Antibody Fv design against a Parcubacteria GIY-YIG domain protein

The target is a GIY-YIG domain-containing protein from the Parcubacteria group, and the sequence used may be one domain of it. The binding site covers a helix and a neighbouring strand, with nearby loops and both ends of the chain at its edges. All structures and binding outcomes here are model predictions, untested in the lab.

Target sequence: MYFLYVLKSIERGRRYIGIAKDIDKRLFEHNSGRVRSTKAYIPWHVVHKEVYDTKMDARNREAELKRHSWKRNELFNSLGI

Starting Fv: VH: EVQLVQSGAEVKKPGESLKISCKGSGYNFTYHTIHWVRQAPGQRLEWMGSIYSFPGYPAYNQKFKDRFVFSLDTSVSTAYLQISSLKAEDTAVYYCARDTHLAMDYWGQGTTVTVSS VL: DIQMTQSPSSVSASVGDRVTITCSASQGIFFSLNWYQQKPGKAPKLLIYHAKKLQSGVPSRFSGSGSGTDFTLTISSLQPEDFATYYCQYDYLNIPTFGGGTKLEIK

Computed backbone of the complex, before any changes:
């Protein structure tokens, strides 16, 4: 199984969309400063997750949300973020 | 084998404090969130909140924000729940559980807390 | 916020019976409905995650179904060790919400 996940920074309200096989390990990497795009806004927490049978399905969902701002905004509005 | 082992039962008086430990083994403790779940006698399971393993950030159910403190000591793979100013209504079994971001897959055995005058 | 309605609150059944337990969420666009078994004096045990996926080590007589707002746990042929309380749990915005439980008793 593979996850699409959404992070929100606790102090700044920034959001980040990613995919991972292991969200816990990936969250540790973000919060330990090992991810260039997110280290400036540590700490992060998980606010949304979707599970997919394959990595490719998770990638397709990630690409959909990153490509289409209205889909991404609709998701964030539904989550109250 | 993944295990969560909690500290033993506590009998307390109103106004006292206690600290429950939850020691994880058989997995990388810093890669997992720990949930705290309460069950009063005859009641349903009640989520109290969670603590992210790193950097140890708590997230509380609003109901439990005032007297309940979550903490970690990653050097001994242990999560803690501290309850201050105990009330009779705090009488319950307190569980820790490991998160998979789908479900709580492993649970501690529970710590029974009795608060009585 | 999400409300979980679990029914029935109790059920009496015999060994070998088929039992169905339902859980309804007040809002349903989420994939994270789980089922737990709890025996007296013991911690809950995960049975079913993501509505339909069987946790490792759980007997195949347990199955989950449903989508949207309505979900079902089915035990196809009760065994003596299945008499317990069952809880559903819905995960919305990282806020777990538990159902009221269903106590499964021997008839």
């Amino acid at each position: 199984m593979y996850f699409l996940y959404v992070l929100k920074s606790i102090e700044r309200g920034r959001r980040y969309i990613g995919i991972a096989k292991d969200i816990d390990k990936r969250l540790f990497e973000h919060n330990s400063g090992r991810v260039r795009s997110t280290k400036a806004y540590i700490p992060w927490h998980v606010v949304h997750k979707e599970v997919y049978d394959t990595k490719m399905d998770a990638r397709n969902r990630e690409a959909e949300l990153k490509r289409h701002s209205w889909k991404r905004n609709e998701l964030f509005n539904s989550l109250g973020i | 084998e993944v295990q969560l082992v909690q500290s033993g039962a506590e009998v307390k008086k109103p106004g006292e404090s206690l600290k429950i430990s939850c020691k994880g083994s058989g997995y990388n403790f810093t890669y997992h969130t720990i949930h705290w779940v309460r069950q009063a006698p005859g009641q349903r399971l009640e989520w109290m909140g969670s603590i992210y393993s790193f950097p140890g950030y708590p997230a509380y159910n609003q109901k439990f924000k005032d007297r309940f403190v979550f903490s970690l000591d990653t050097s001994v793979s242990t999560a803690y729940l501290q309850i201050s100013s105990l009330k009779a209504e705090d009488t319950a079994v307190y569980y820790c559980a490991r998160d998979t971001h789908l479900a709580m897959d492993y649970w501690g055995q529970g710590t029974t807390v009795t608060v009585s005058s | 916020d999400i409300q979980m309605t679990q029914s029935p609150s109790s059920v009496s059944a015999s060994v070998g019976d088929r039992v169905t337990i339902t859980c309804s969420a007040s809002q349903g666009i989420f994939f994270s409905l789980n089922w737990y078994q709890q025996k007296p004096g013991k911690a809950p045990k995960l049975l079913i995650y993501h509505a339909k996926k069987l946790q490792s080590g759980v007997p195949s007589r347990f199955s989950g179904s449903g989508s949207g707002t309505d979900f079902t746990l089915t035990i196809s042929s009760l065994q003596p060790e299945d008499f317990a309380t069952y809880y559903c749990q819905y995960d919305y915005l990282n806020i777990p919400t538990f159902g009221g439980g269903t106590k499964l008793e021997i008839k």

Heavy- and light-chain residues carry the prefixes H: and L:, and target residues carry none. Numbering is sequential along each chain, not by an antibody scheme. At the start, the heavy chain faces the helix around Asp24 and Phe28, while the light chain mostly faces the strand around Lys49. Each design is compared with the parent sequence, meaning the best so far.

Design 1. H:p.Tyr52Lys gives a predicted loss. In the parent sequence, this CDR-H2 tyrosine lies against Leu27 and His45, spanning helix and strand. The lysine variant cannot be placed reliably on the target. A flexible, charged side chain is probably a poor substitute for a broad ring here, and the change is dropped.

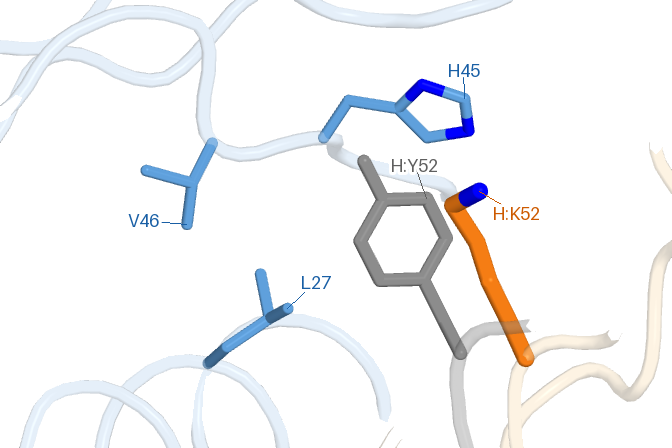
H:p.Tyr52Lys beside Leu27, His45 and Val46, with the old side chain in gray, the new one in orange and target residues in blue. Only one of the repeated predictions is pictured each time, with dashes for its possible hydrogen bonds; the text goes by what most predictions agree on, which may be fewer bonds.

Design 2. H:p.Pro55Asn/H:p.His101Glu is expected to hurt and is not kept. H:Pro55 rests on Asn31. H:His101, in CDR-H3, sits among Ile23, Asp24, Val46 and Lys49 and hydrogen-bonds to Asp24. A glutamate there could be repelled by Asp24, but the variant's binding mode is uncertain and the two changes cannot be separated.

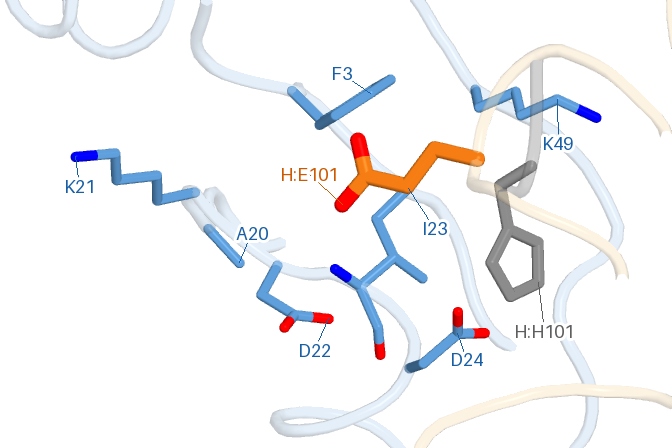
H:p.His101Glu laid onto the parent's pose, near Phe3, Ile23, Asp24 and Lys49.

Design 3. With H:p.Phe54Ile/H:p.Tyr57Lys/H:p.Leu102Ile/L:p.Phe31Tyr, predicted affinity is lower. In the parent, H:Phe54 covers Phe28, Asn31 and Ser32, and H:Tyr57 touches Ile10. H:Leu102 meets Met1, Phe3 and Val51, while L:Phe31 lies along Lys49 to Val51. Several packing surfaces change at once and no dependable complex emerges, so the responsible change is unknown. The parent sequence stays.

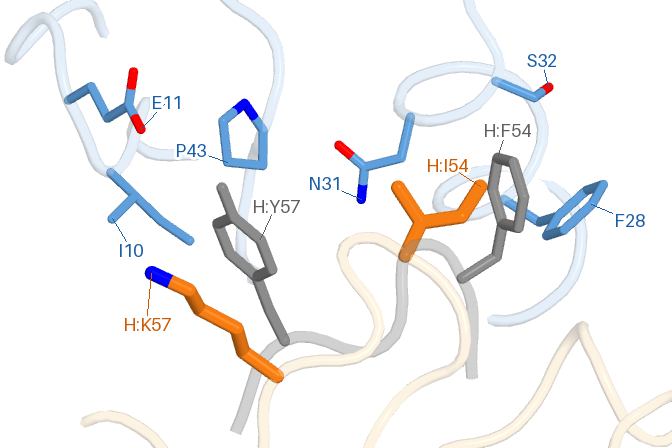
H:p.Phe54Ile and H:p.Tyr57Lys with Ile10, Phe28, Asn31, Ser32 and Pro43.

Design 4. L:p.Tyr49Gly leaves predicted affinity about the same. This framework tyrosine only grazes Met1, and glycine makes no lasting contact. Elsewhere, L:Phe30 picks up His48. The tyrosine ring appears to add little to the interface, but removing it brings no clear benefit, so it is retained.

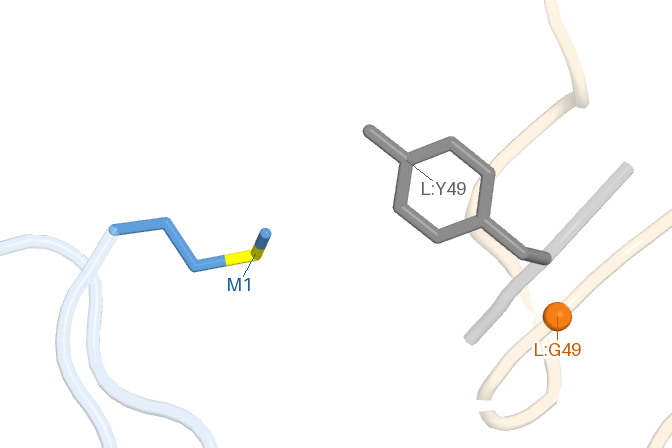
L:p.Tyr49Gly next to Met1.

Design 5. H:p.Tyr57Ile/L:p.Lys53Ile produces a large predicted gain. H:Ile57 packs against Pro43, whereas the tyrosine touched Ile10. In CDR-L2, L:Ile53 meets Val51, whereas the lysine touched Met1. Both place a branched hydrocarbon on a nonpolar partner, which plausibly helps, though neither is tested alone. H:His101 also reaches Leu27, H:Leu102 reaches Lys49, and L:Tyr92 hydrogen-bonds to the Leu79 backbone, while L:Asn94 loses its bond to the Val46 backbone. This becomes the parent sequence.

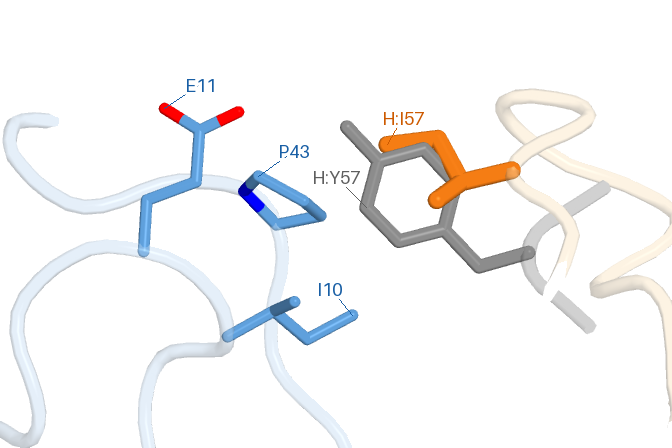
H:p.Tyr57Ile with Ile10, Glu11 and Pro43.

Design 6. H:p.Phe54Trp/H:p.His101Ser/H:p.Leu102Tyr/L:p.His50Thr is predicted to bind much more weakly and is discarded. Larger rings replace H:Phe54 on the helix and H:Leu102 against Phe3 and Lys49. Smaller side chains replace H:His101 at Asp24 and L:His50 on Val51. Crowding and lost packing are both possible, but the model finds no convincing arrangement to distinguish them.

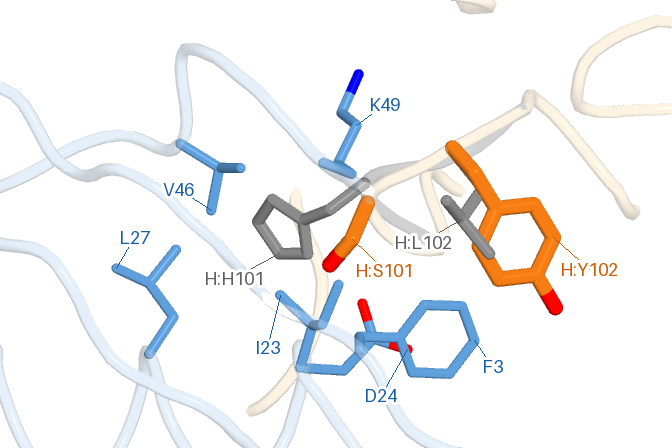
H:p.His101Ser and H:p.Leu102Tyr laid onto the parent's pose, with Phe3, Ile23, Asp24, Leu27, Val46 and Lys49.

Design 7. Predicted affinity decreases sharply with H:p.Tyr52Asn/H:p.Phe54Asn. H:Asn52 holds neither of the tyrosine's partners, Leu27 and His45. H:Asn54 still touches Phe28 and Asn31, and forms hydrogen bonds to Ser32 and the Asn31 backbone. Nearby, H:Thr30 loses Phe28 and H:Ile57 loses Pro43. The new polar bonds apparently cannot make up for the missing aromatic surface, and the parent keeps both rings.

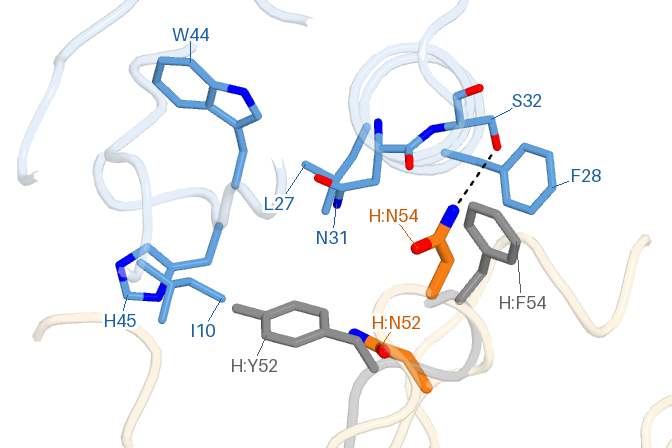
H:p.Tyr52Asn and H:p.Phe54Asn with Leu27, Phe28, Asn31, Ser32 and His45.

Design 8. H:p.Thr100Lys is expected to hurt. A lysine near Asp24 might seem well placed for a salt bridge, but like the threonine it only brushes that residue. Its neighbour H:His101 gains Phe3 and a backbone hydrogen bond with Asp24, while giving up packing on Asp24 and Leu27. H:Tyr31 also loses Asp24. This rearrangement may be the cost, and the change is not adopted.

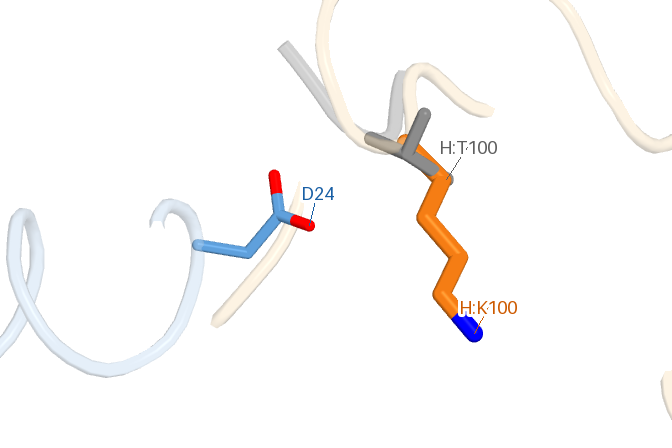
H:p.Thr100Lys next to Asp24.

Design 9. A large predicted loss follows H:p.Tyr31Asn/H:p.His32Arg/H:p.Ile57Ser/L:p.Asp91Ser. In the parent, H:Tyr31 of CDR-H1 spans Asp24, Lys25 and Phe28, H:His32 touches Asp24, and H:Ile57 covers Pro43. L:Asp91 forms a salt bridge with Lys49. The variant removes that acid and much of the packing surface, and its position on the target is unresolved. No single change can be blamed, and none is kept.

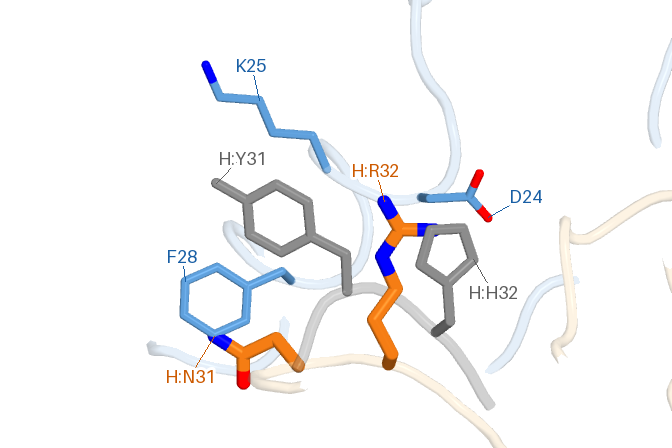
H:p.Tyr31Asn and H:p.His32Arg laid onto the parent's pose, with Asp24, Lys25 and Phe28.

Design 10. Predicted affinity increases with H:p.Thr30Leu. Both residues pack on Phe28, but leucine is larger and wholly nonpolar, so it probably covers the ring better. The gain comes even though H:Tyr52 loses Leu27 and L:Phe30 loses Ser78. The leucine joins the parent sequence.

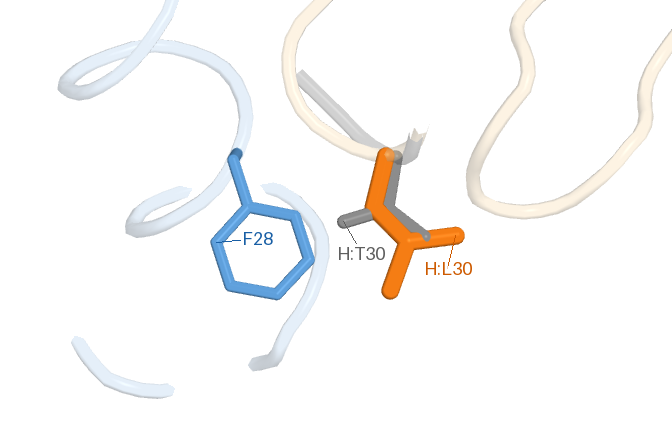
H:p.Thr30Leu next to Phe28.

Design 11. H:p.Thr100Lys, now on the H:Leu30 parent, again gives a predicted loss. The lysine still makes only marginal contact with Asp24. H:His101 shifts much as in design 8, this time also leaving Val46, and H:Asp99 comes close to the like-charged Asp24. The repeat suggests that lysine unsettles CDR-H3 without gaining a charge partner. The parent is unchanged.

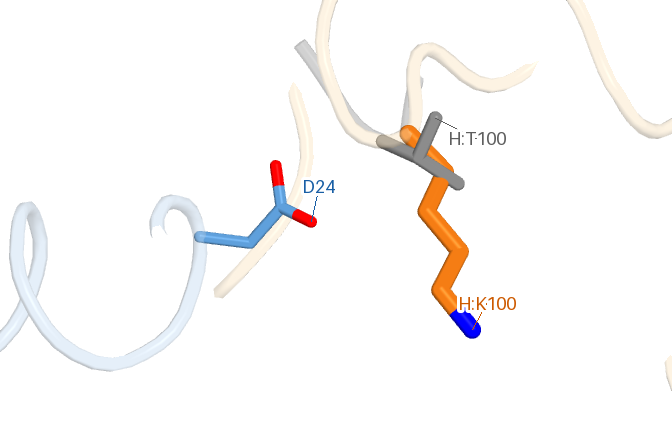
H:p.Thr100Lys beside Asp24.

Design 12. For H:p.Tyr31Asp/H:p.Tyr52Asp, predicted affinity is far lower. The parent's tyrosines cover Asp24, Lys25 and Phe28 at H:31, and His45 at H:52. Aspartate offers little packing surface, and at H:31 it would bring another negative charge toward Asp24. These explanations remain tentative because the variant has no well-defined placement. Both tyrosines stay.

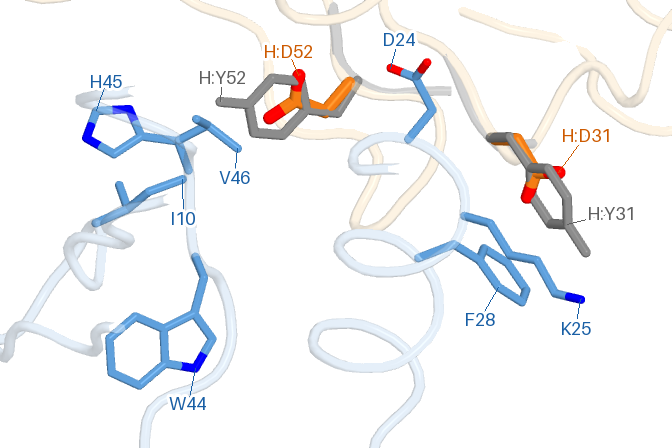
H:p.Tyr31Asp and H:p.Tyr52Asp laid onto the parent's pose, with Asp24, Lys25, Phe28 and His45.

Design 13. H:p.His101Phe is predicted to bind more weakly. Phenylalanine keeps the packing on Ile23, Asp24 and Val46 and the backbone hydrogen bond with Lys49. It loses Leu27, however, and its ring cannot hydrogen-bond to Asp24. H:Asp99 also moves close to Asp24. The position seems to need a polar group as well as a ring, so histidine remains.

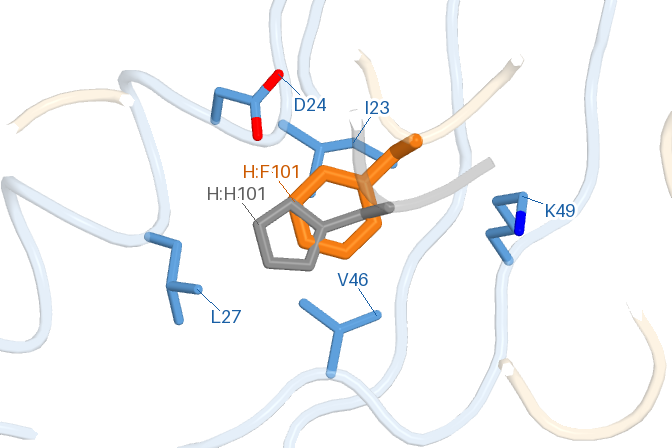
H:p.His101Phe among Ile23, Asp24, Leu27, Val46 and Lys49.

Design 14. L:p.Asn94Leu makes little difference to predicted affinity. The CDR-L3 asparagine only skims His45 and Val46, while leucine packs on His45. L:Tyr92 gains a hydrogen bond to the Ser78 backbone, and L:Leu93 loses Ile81. These exchanges may roughly cancel, and the change is not carried forward.

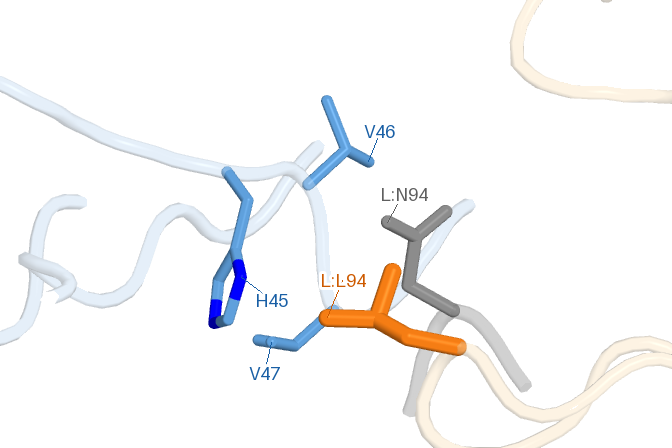
L:p.Asn94Leu with His45, Val46 and Val47.

Design 15. H:p.Pro55Leu is expected to help. Proline hardly reaches Asn31 and Pro43, whereas leucine packs against both, probably filling space between the helix and the adjacent loop. H:Tyr52 trades His45 for Leu27, and L:Asn94 regains its bond to the Val46 backbone. Although H:Asp99 approaches Asp24, the variant comes out ahead and becomes the parent sequence.

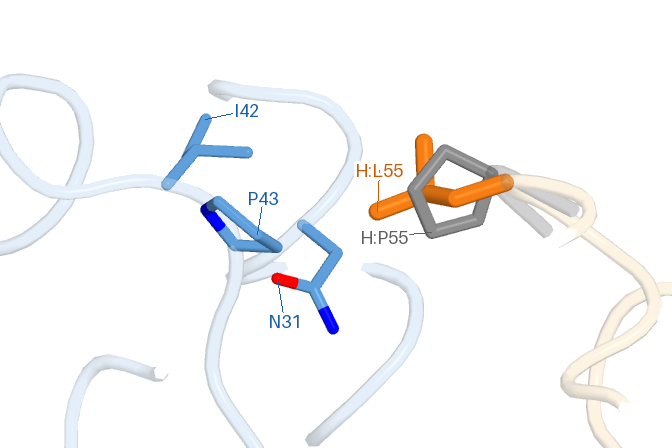
H:p.Pro55Leu with Asn31, Ile42 and Pro43.

Design 16. H:p.Thr100Lys/L:p.Ser32Asp/L:p.Tyr92Gln/L:p.Leu93Gln yields a predicted gain. In CDR-L1, L:Asp32 forms a salt bridge with Lys49, which serine scarcely touched, and L:His50 now packs on Lys49 too. L:Gln92 gives up the tyrosine's hydrogen bond to the Leu79 backbone, but L:Gln93 forms one there, keeping leucine's contact with Val47 though not Ile81. H:Lys100 still only grazes Asp24, and H:His101 again shifts toward Phe3. Since the lysine alone gave predicted losses on earlier parents, the benefit probably comes from the light chain, though no change there is isolated. All four are kept.

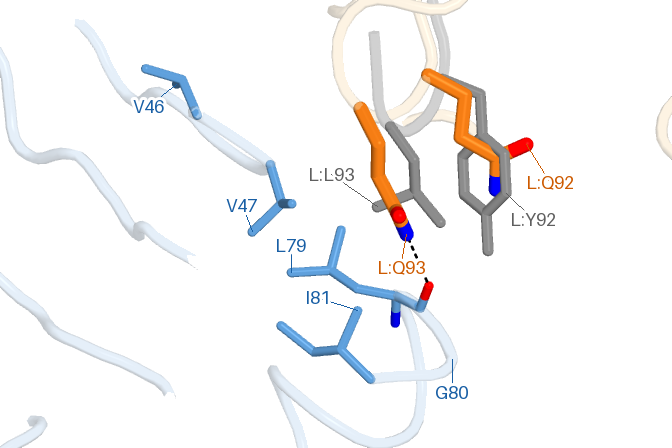
L:p.Tyr92Gln and L:p.Leu93Gln with Val46, Val47, Leu79 and Ile81.

Design 16 is the best overall, combining its own changes with those of designs 5, 10 and 15. It is predicted to bind far more tightly than the starting Fv, and its interface is modelled with confidence.

Final Fv: VH: EVQLVQSGAEVKKPGESLKISCKGSGYNFLYHTIHWVRQAPGQRLEWMGSIYSFLGIPAYNQKFKDRFVFSLDTSVSTAYLQISSLKAEDTAVYYCARDKHLAMDYWGQGTTVTVSS VL: DIQMTQSPSSVSASVGDRVTITCSASQGIFFDLNWYQQKPGKAPKLLIYHAKILQSGVPSRFSGSGSGTDFTLTISSLQPEDFATYYCQYDQQNIPTFGGGTKLEIK

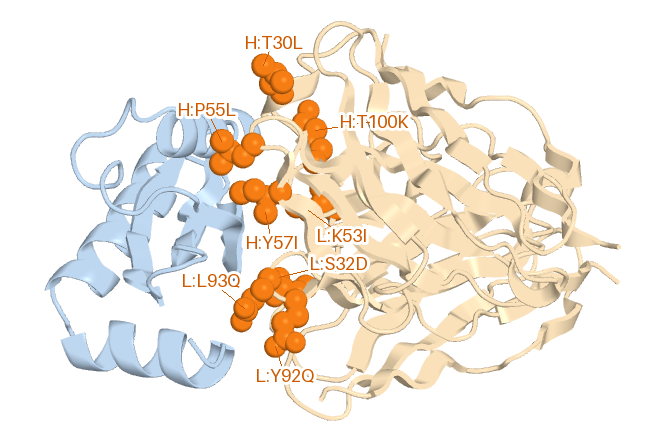
The final complex, with the target in pale blue, the binder in pale orange and side chains that differ from the start as orange spheres.

The predictions favor broad, largely nonpolar coverage of the helix and the nearby loop. H:Tyr31, H:Tyr52 and H:Phe54 supply rings around Leu27, Phe28 and Asn31, although only H:Tyr52 is tested alone. Leucine is favored at H:30, against Phe28, and at H:55, against Asn31 and Pro43. Isoleucines at H:57 and L:53, facing Pro43 and Val51, are supported as a pair.

The favored polar groups have specific partners. H:101 suits histidine, which can both pack and hydrogen-bond to Asp24. The best design also offers an acid at L:32 to Lys49 and a hydrogen-bond donor at L:93 to the Leu79 backbone. L:49 and L:94 appear tolerant of the changes tried. The predictions argue against replacing the CDR-H1 and CDR-H2 rings with small polar or charged residues, putting a purely nonpolar ring at H:101, or adding lysine alone at H:100 simply because Asp24 is close.